Nanobody variants against a Nocardia YbaB/EbfC family protein

The target was a YbaB/EbfC DNA-binding family protein from Nocardia.

Target sequence: MTDRHPVTVFVLEQSRALIRAADEMLDRVDRIRARLPSPSGRVIPEVDGLGRLTDMYIAPGTIATSPSARDLADDIMAAIRDSTADAAKQHSAVLQSTTWPDIPDMPEVRRRRL

Starting nanobody, numbered sequentially along the chain: QVQLVESGGALVQPGGSLRLSCAASGFISSDSLSRWYRQAPGKEREWVATITSIGGITAYEDSVKGRFTISRDDARNTVYLQMNSLKPEDTAVYYCAKLELSDSKFELKPSWGQGTQVTVSS

Predicted structure:
Amino acid sequence: MTDRHPVTVFVLEQSRALIRAADEMLDRVDRIRARLPSPSGRVIPEVDGLGRLTDMYIAPGTIATSPSARDLADDIMAAIRDSTADAAKQHSAVLQSTTWPDIPDMPEVRRRRL
Amino acid sequence: QVQLVESGGALVQPGGSLRLSCAASGFISSDSLSRWYRQAPGKEREWVATITSIGGITAYEDSVKGRFTISRDDARNTVYLQMNSLKPEDTAVYYCAKLELSDSKFELKPSWGQGTQVTVSS
């Protein structure tokens, strides 16, 4: 019960450090929300860190005041495209800013001549 | 938060050109729109042009399409309005704005510059 091998303790500690770093990164990704408004300002989509459209706000009266269905569709698609691009940019920033723990040599067992 | 300063307004002859600049300082959010508005004497402020922050997608009020071009220089935090083929009806104070999301999920809050006068007259 207290006779853990030093290599076992080392592996467990390194695994926990990696899991914490991974969990922190995944939590930051899970918090990503991109909500860039359309050129008209009337459409605001929400895109998550995986690029999924999770919500969309369309201001009251937008359909009635749009010059055509094509103009409305273009406005919506522009907002989705911009929000998706911003979500991807945020995702890349999270990956680039993540600090991974160093992986030192094992304390008593090194593979030599391999 | 963001501070906006417009410049470039002048007196020009019909058919002339001007380029307006809107320099931003302070914190600038990627989830914003940059816009130009104008207000003629005795009239309400009207929207002129928009550029989005990421894709650089532009939109224009019908009366300025083909004559005005909005653009941005991210390195200088500056938005421009190139105005060509100016007409007397373009005479107005021109304002830049940044519309940023507030703490409310879908509310856009504007920050305004002080404006720059453009006069198109013989």
């Amino acid at each position: 019960m207290t006779d853990r091998h030093p290599v076992t303790v080392f592996v467990l500690e390194q695994s926990r450090a990696l899991i914490r770093a991974a969990d922190e990164m995944l939590d930051r990704v899970d918090r990503i929300r991109a909500r860039l408004p359309s050129p008209s300002g009337r459409v605001i989509p929400e895109v998550d860190g995986l690029g999924r459209l999770t919500d969309m706000y369309i201001a009251p009266g937008t359909i009635a005041t749009s010059p055509s269905a094509r103009d409305l569709a273009d406005d919506i698609m522009a907002a989705i495209r911009d929000s998706t691009a911003d979500a991807a940019k945020q995702h890349s920033a999270v990956l680039q800013s993540t600090t991974w723990p160093d992986i030192p040599d094992m304390p008593e067992v090194r593979r030599r001549r391999l | 938060q963001v501070q906006l300063v417009e410049s470039g307004g002048a007196l020009v002859q019909p058919g002339g050109s001007l380029r307006l600049s809107c320099a931003a300082s302070g914190f600038i959010s990627s989830d914003s729109l940059s816009r130009w508005y104008r207000q003629a004497p005795g009239k309400e402020r009207e929207w002129v042009a928009t550029i989005t922050s990421i894709g650089g997608i532009t939109a224009y009020e019908d009366s300025v399409k083909g004559r005005f071009t909005i653009s941005r220089d991210d390195a200088r935090n500056t938005v421009y309005l190139q105005m060509n083929s100016l007409k007397p009806e373009d005479t107005a104070v021109y304002y830049c704005a940044k519309l940023e999301l507030s703490d409310s999920k879908f509310e856009l809050k504007p920050s305004w510059g002080q404006g720059t006068q453009v006069t198109v007259s013989s």

All structures and binding effects here are predictions, not measurements, and may be mistaken.

Asp31→Asn in CDR1 with Ser104→Arg in CDR3 was predicted to benefit binding relative to the starting design. The start had no reliable placement on the target, whereas this variant had one, with Asn31 grazing target Arg35, Leu36, Pro37 and Asp86 and Arg104 making no lasting contact. Removing a negative charge near target Asp86 may have helped, though the changes came together. Both were kept.

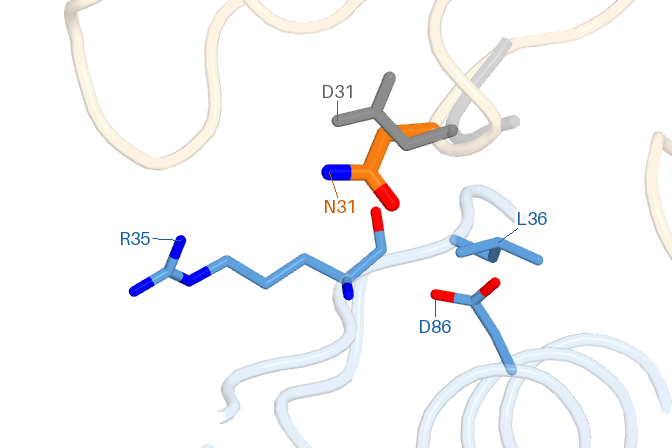
Asp31→Asn near target Arg35, Leu36 and Asp86, with the old side chain gray, the new one orange and target residues blue. Throughout, dashed lines are the polar contacts of just the one model drawn; the description keeps to bonds found in a majority of the models.

Swapped into the best design so far, Arg104→Ser and Lys105→Arg in CDR3 hardly altered predicted binding and were not kept. Position 104 had no steady partner either way. Arg105, like the lysine, formed salt bridges with target Glu46 and Asp55 while sitting near the positive target Arg35. That Arg104 seemed dispensable pointed to Asn31 as the likelier source of the earlier gain.

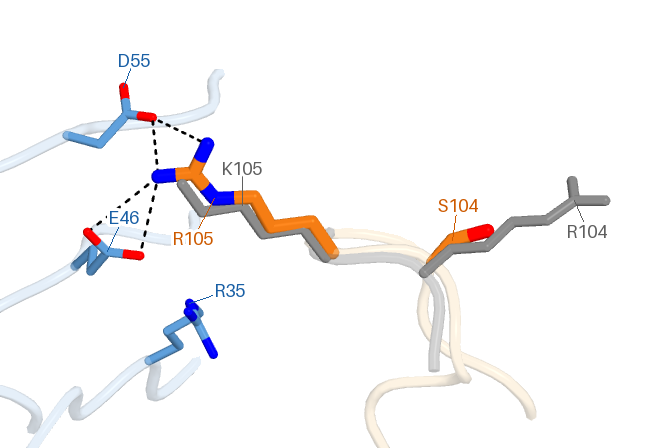
Arg104→Ser and Lys105→Arg with target Arg35, Glu46 and Asp55.

After Ser30→Arg in CDR1, the binder was expected to roughly match the best design so far in affinity. The serine's hydrogen bond to target Asp86 became a salt bridge, and binder Asn31 gained a hydrogen bond to the backbone of target Arg35. The cost of ordering a long, flexible side chain may have offset these gains. Ser30 stayed.

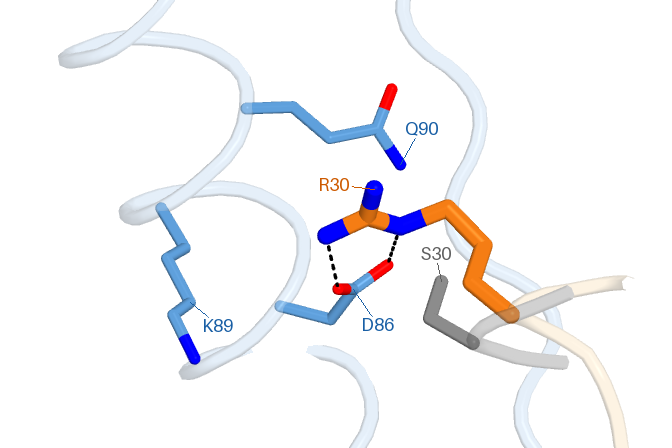
Ser30→Arg with target Asp86, Lys89 and Gln90.

The combination of Asn31→Trp and Leu33→Glu in CDR1 with Leu101→Gly in CDR3 sharply reduced predicted affinity and was dropped. The binder could no longer be placed with confidence. Leu33 had rested against target Pro37 and Pro39, and Leu101 against target Arg35 and Ile44. A charged glutamate and a glycine would replace that nonpolar packing poorly, although the bulky tryptophan could also have contributed.

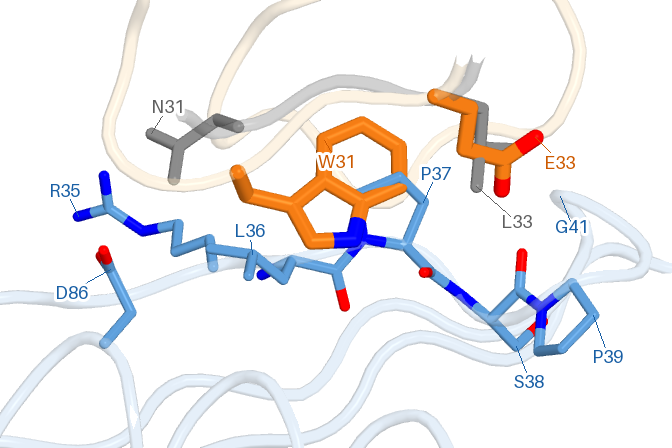
Leu33→Glu and Asn31→Trp overlaid on the earlier design's pose, with target Arg35, Pro37, Pro39 and Asp86.

According to the structural model, Ser30→Tyr in CDR1 with Ser53→Arg in CDR2 decreased binding. Ser30 had hydrogen-bonded to target Asp86, while Ser53 had only brushed target Leu36 and Asp82. The larger residues may have fitted poorly, but the variant gave no dependable complex to show this. Both serines were retained.

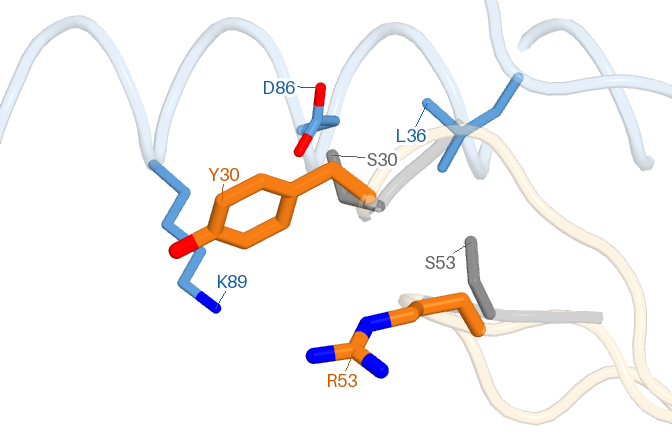
Ser30→Tyr and Ser53→Arg with target Leu36, Asp86 and Lys89.

Asn31→Ser with Ser32→Glu, both in CDR1, was computed to be detrimental relative to the best design so far and was set aside. The old residues had made only light contacts, both reaching target Pro37, and the variant's binding position was uncertain. Those contacts explained little, though a new negative charge in a loop near target Asp86 may have been unfavorable.

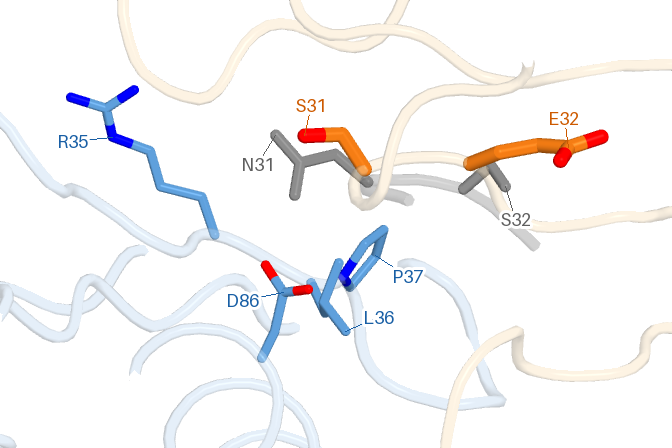
Asn31→Ser and Ser32→Glu with target Arg35, Leu36, Pro37 and Asp86.

Introduced together, Ser30→Trp and Asn31→Trp in CDR1 and Ile54→Lys in CDR2 severely impaired modelled binding, and none was kept. No convincing bound arrangement remained. The changes removed the hydroxyl that bonded to target Asp86, placed two large rings side by side, and put a charge where Ile54 had packed against target Leu36 and Asp82. Their effects could not be separated.

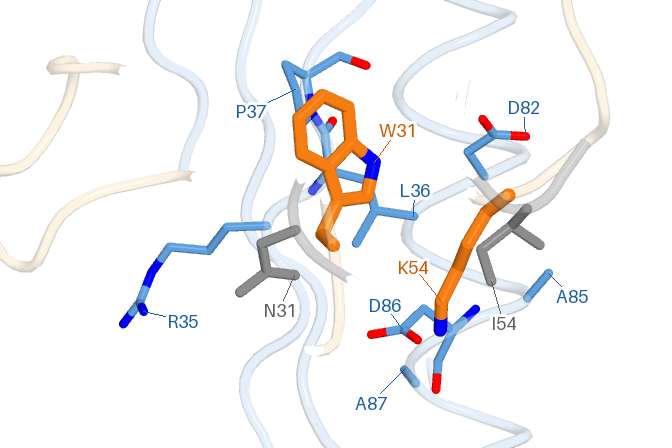
Asn31→Trp and Ile54→Lys overlaid on the earlier design's pose, with target Arg35, Leu36, Asp82 and Asp86.

After Ile57→Tyr in CDR2, the binder showed a predicted gain in affinity over the best design so far. The isoleucine had touched target Pro39 and Ala78. The tyrosine instead lay along the target helix, against Ala78, Arg81 and Asp82. A broad ring with a polar tip plausibly suited this surface, where a small nonpolar residue adjoins charged ones. The change was carried forward.

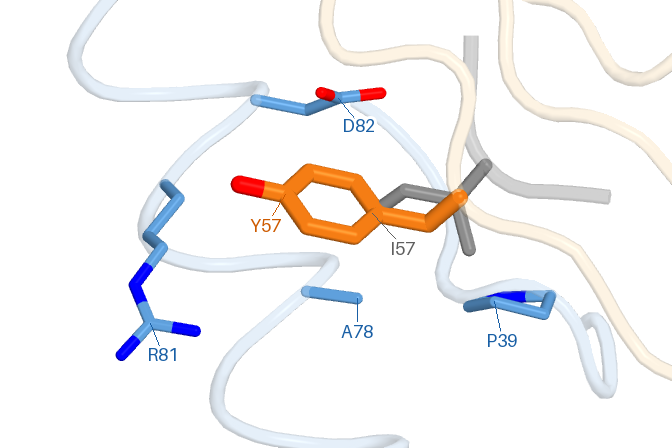
Ile57→Tyr with target Pro39, Ala78, Arg81 and Asp82.

The paired substitutions Ile54→Asn in CDR2 and Leu101→Asp in CDR3 greatly reduced computed affinity and were discarded. Ile54 had packed against target Leu36 and Asp82, and Leu101 had by now only lightly touched target Arg35 and Ile44. The variant had no well-defined placement, perhaps because polar groups made poor partners for the target's leucine and isoleucine.

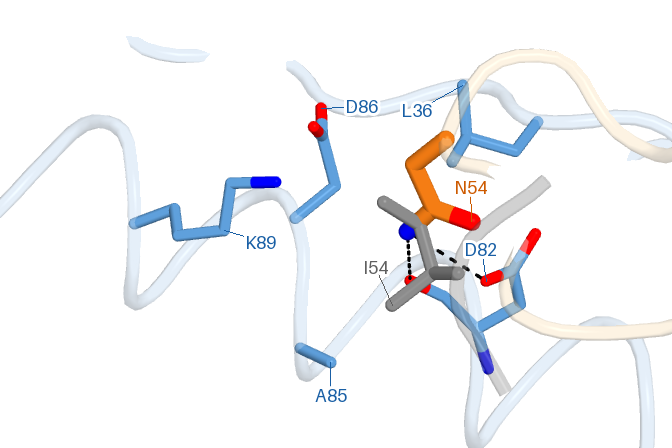
Ile54→Asn with target Leu36, Asp82, Ala85, Asp86 and Lys89.

In the structural model, Ala59→Lys in CDR2 with Phe106→Met in CDR3 left binding essentially unaffected. Lys59 packed more fully against target Pro39 than the alanine had, and Met106 kept the phenylalanine's contacts with target Ile44 and Tyr57, suggesting that a ring was not essential there. Binder Leu101 settled onto target Ile44, but binder Arg35 lost its hydrogen bond to the backbone of target Pro39, and Lys105 its salt bridge to target Asp55. Gains and losses apparently balanced, and neither change was kept.

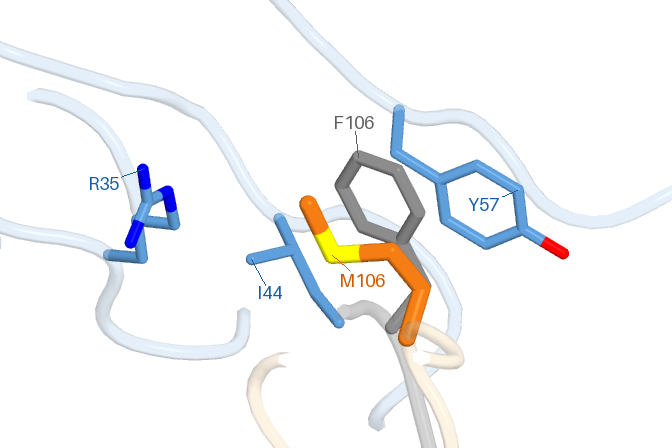
Phe106→Met with target Arg35, Ile44 and Tyr57.

Ser34→Thr in CDR1, with Asp103→Arg and Lys105→Gly in CDR3, was predicted to be beneficial relative to the best design so far. Position 34 made no steady contact before or after. Lys105 had formed salt bridges with target Glu46 and Asp55 but also pressed against the like-charged target Arg35. Now the backbones of Gly105 and the previously unengaged position 103 both hydrogen-bonded to that arginine, and Leu101 packed against target Ile44. Accommodating the arginine seemed worth more than the salt bridges. All three changes were kept.

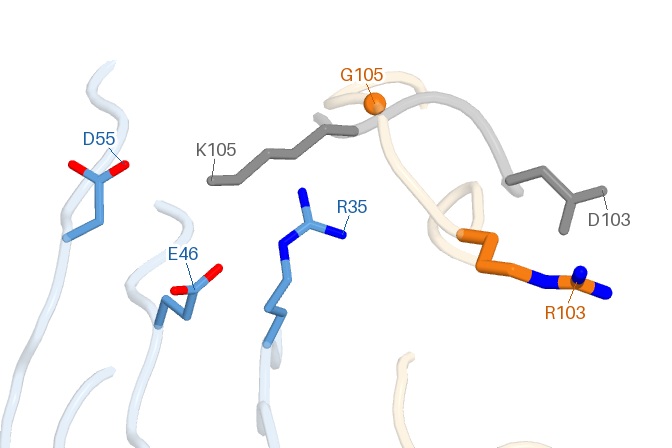
Lys105→Gly and Asp103→Arg with target Arg35, Glu46 and Asp55.

Swapped into that design, the reversal Gly105→Lys impaired predicted binding. The lysine found no stable partner, and the backbone hydrogen bonds from positions 103 and 105 to target Arg35 both disappeared. This isolated a contribution from Gly105, which stayed. Its small size or backbone freedom probably let CDR3 fit around the target arginine.

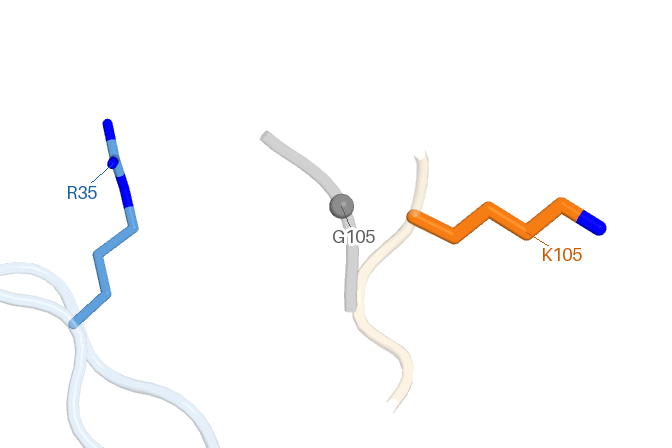
Gly105→Lys with target Arg35.

After Tyr57→Val in CDR2, the binder was expected to lose affinity relative to the best design so far. Valine touched target Pro39 and Ala78 but missed Arg81 and Asp82, and the backbone of binder Ile54 lost a hydrogen bond to target Asp82. It appeared too short to cover the helix and was not kept.

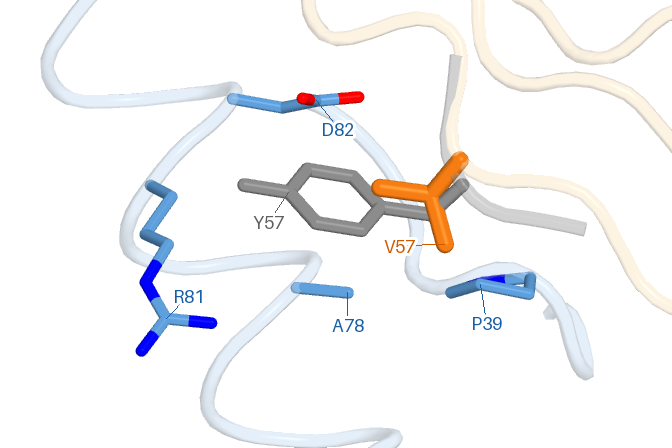
Tyr57→Val with target Pro39, Ala78, Arg81 and Asp82.

The substitutions Asn31→Val in CDR1 and Thr52→Trp and Gly55→Tyr in CDR2 together reduced predicted affinity by a wide margin and were dropped. The binder's position became unclear. Asn31 had only skimmed the target, but Thr52 had packed against target Pro39, and both Thr52 and the Gly55 backbone had hydrogen-bonded to target Asp82. Large rings probably could not fit where CDR2 approached so closely.

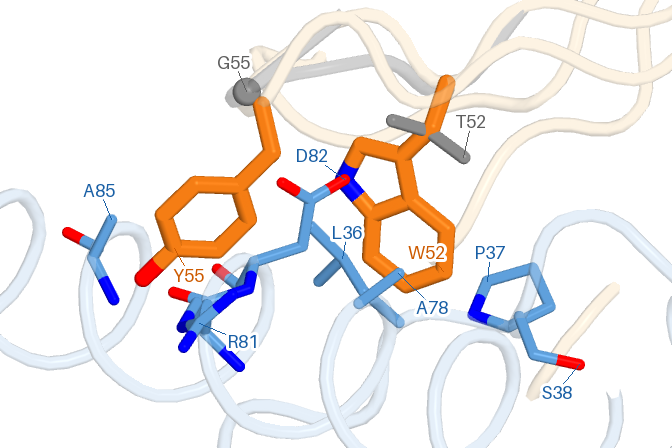
Thr52→Trp and Gly55→Tyr overlaid on the earlier design's pose, with target Leu36, Pro37, Arg81 and Asp82.

According to the structural model, Tyr57→Arg in CDR2 decreased binding. The arginine packed against target Pro39, Ala78 and Asp82, with a hydrogen bond to the Ala78 backbone and a salt bridge to Asp82, but gave up the contact with target Arg81. Binder Leu33 and Arg35 also lost their hold on target Pro39, and Ile54 its backbone bond to target Asp82. The new charge pair seemingly did not repay these losses, so the tyrosine stayed.

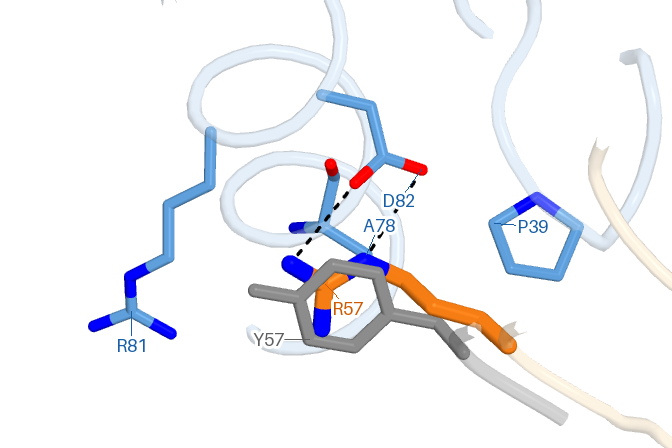
Tyr57→Arg with target Pro39, Ala78, Arg81 and Asp82.

Ile54→Glu in CDR2 with Gly105→Arg in CDR3 was predicted to be strongly detrimental relative to the best design so far. Glu54 still touched target Leu36 and Asp82 and added a salt bridge to target Lys89, but it lay near the negative target Asp86 and lacked the backbone bond to Asp82. Arg105 made no lasting contact, and positions 103 and 105 again lost their bonds to target Arg35. Both changes may have contributed, and neither was kept.

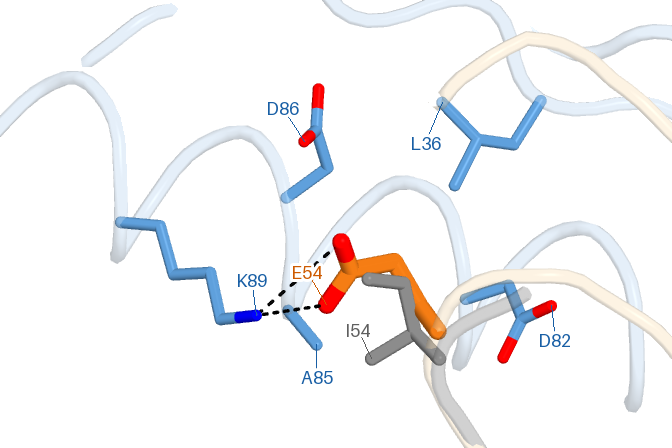
Ile54→Glu with target Leu36, Asp82, Asp86 and Lys89.

Placed in the best design so far, Ser53→Phe and Tyr57→Lys in CDR2 greatly weakened modelled binding and were rejected. No trustworthy complex emerged. Ser53 had just reached target Asp82, so phenylalanine may have crowded the helix, while lysine removed the ring that had covered target Ala78, Arg81 and Asp82.

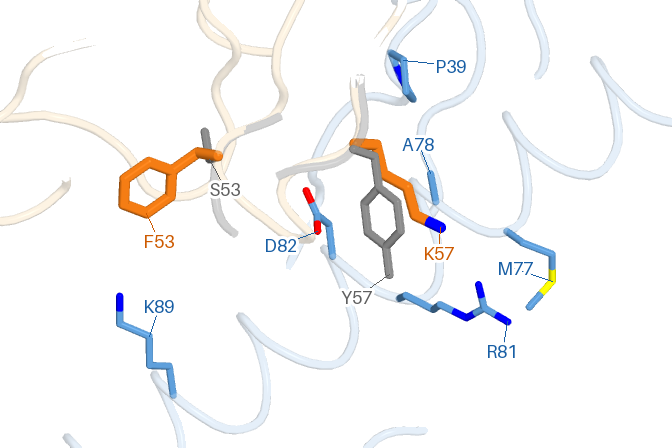
Tyr57→Lys and Ser53→Phe overlaid on the earlier design's pose, with target Ala78, Arg81, Asp82 and Lys89.

After Tyr57→Ile, which restored the starting CDR2 residue, the binder showed a computed loss in affinity. Isoleucine reached only target Ala78, and the packing of binder Ile54 shifted from target Asp82 to Asp86. As with valine, a branched aliphatic side chain seemed to cover too little of the helix. The tyrosine was retained.

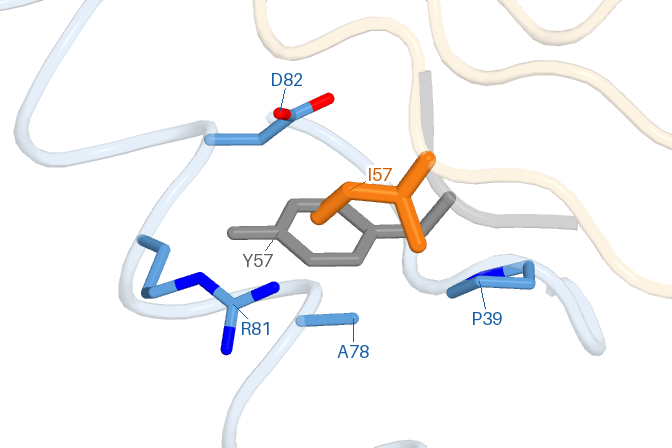
Tyr57→Ile with target Pro39, Ala78, Arg81 and Asp82.

The Ile54→Thr substitution in CDR2 reduced predicted affinity and was not kept. Threonine touched and hydrogen-bonded to target Asp82 but no longer reached target Leu36. The hydrogen bonds from binder Ser30 to target Asp86 and from the Gly55 backbone to target Asp82 also vanished. Isoleucine's nonpolar bulk may have helped hold these neighbors in place.

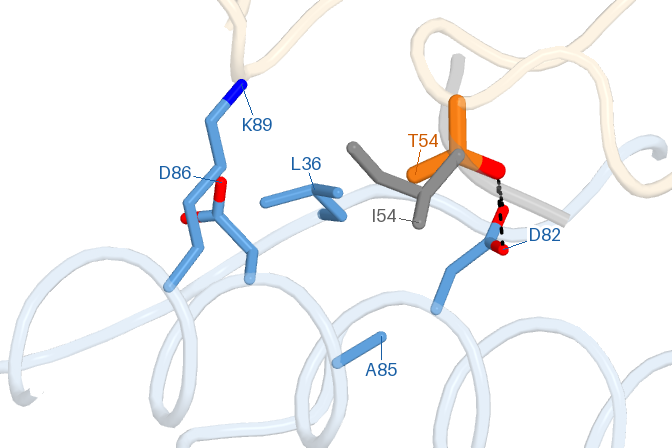
Ile54→Thr with target Leu36, Asp82, Ala85 and Asp86.

The best design overall carried Asp31→Asn, Ser34→Thr, Ile57→Tyr, Asp103→Arg, Ser104→Arg and Lys105→Gly. It was predicted to bind far better than the start, with moderate confidence in its interface.

Final sequence: QVQLVESGGALVQPGGSLRLSCAASGFISSNSLTRWYRQAPGKEREWVATITSIGGYTAYEDSVKGRFTISRDDARNTVYLQMNSLKPEDTAVYYCAKLELSRRGFELKPSWGQGTQVTVSS

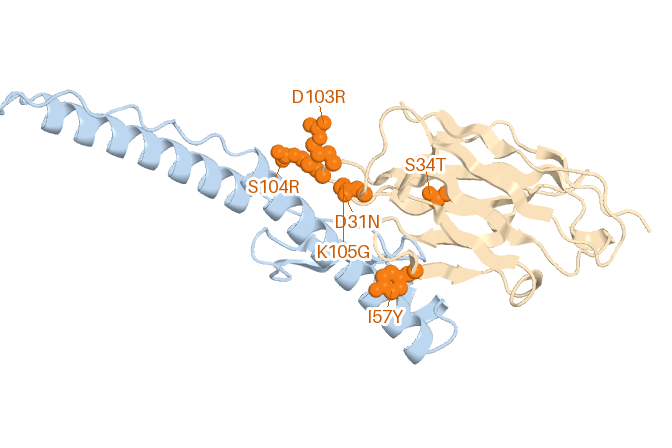
The whole final complex, with the target pale blue, the binder pale orange and side chains that differ from the start as orange spheres.

Along the target helix, the predictions favored a close-fitting CDR2. Binder Thr52 and the backbones of Ile54 and Gly55 hydrogen-bonded to target Asp82, the nonpolar Ile54 covered target Leu36, and tyrosine at binder position 57 did better than valine, isoleucine or arginine. In CDR1, serine or arginine at position 30 could pair with target Asp86, and neutral asparagine appeared preferable to aspartate at 31.

On the target's loop and strands, the favored design relied on nonpolar packing and backbone hydrogen bonds. Binder Leu33, Thr50 and Leu108 covered the patch around target Pro37 and Pro39, and binder Arg35 bonded to the backbone of target Pro39 and Ser40. Leu101 and Phe106 met target Ile44, with methionine apparently tolerated at 106. The backbones of binder residues 102, 103 and 105 held target Arg35, an arrangement that favored glycine at 105.

The predictions argued against shrinking Ile54 to a polar residue, replacing Gly105 with a long positive side chain, or adding salt bridges at the expense of existing packing and backbone bonds. Less certainly, since the evidence came from combined changes, they also disfavored large rings at binder positions 30, 31, 52, 53 and 55, any charge at 54, and acidic residues at 32, 33 and 101.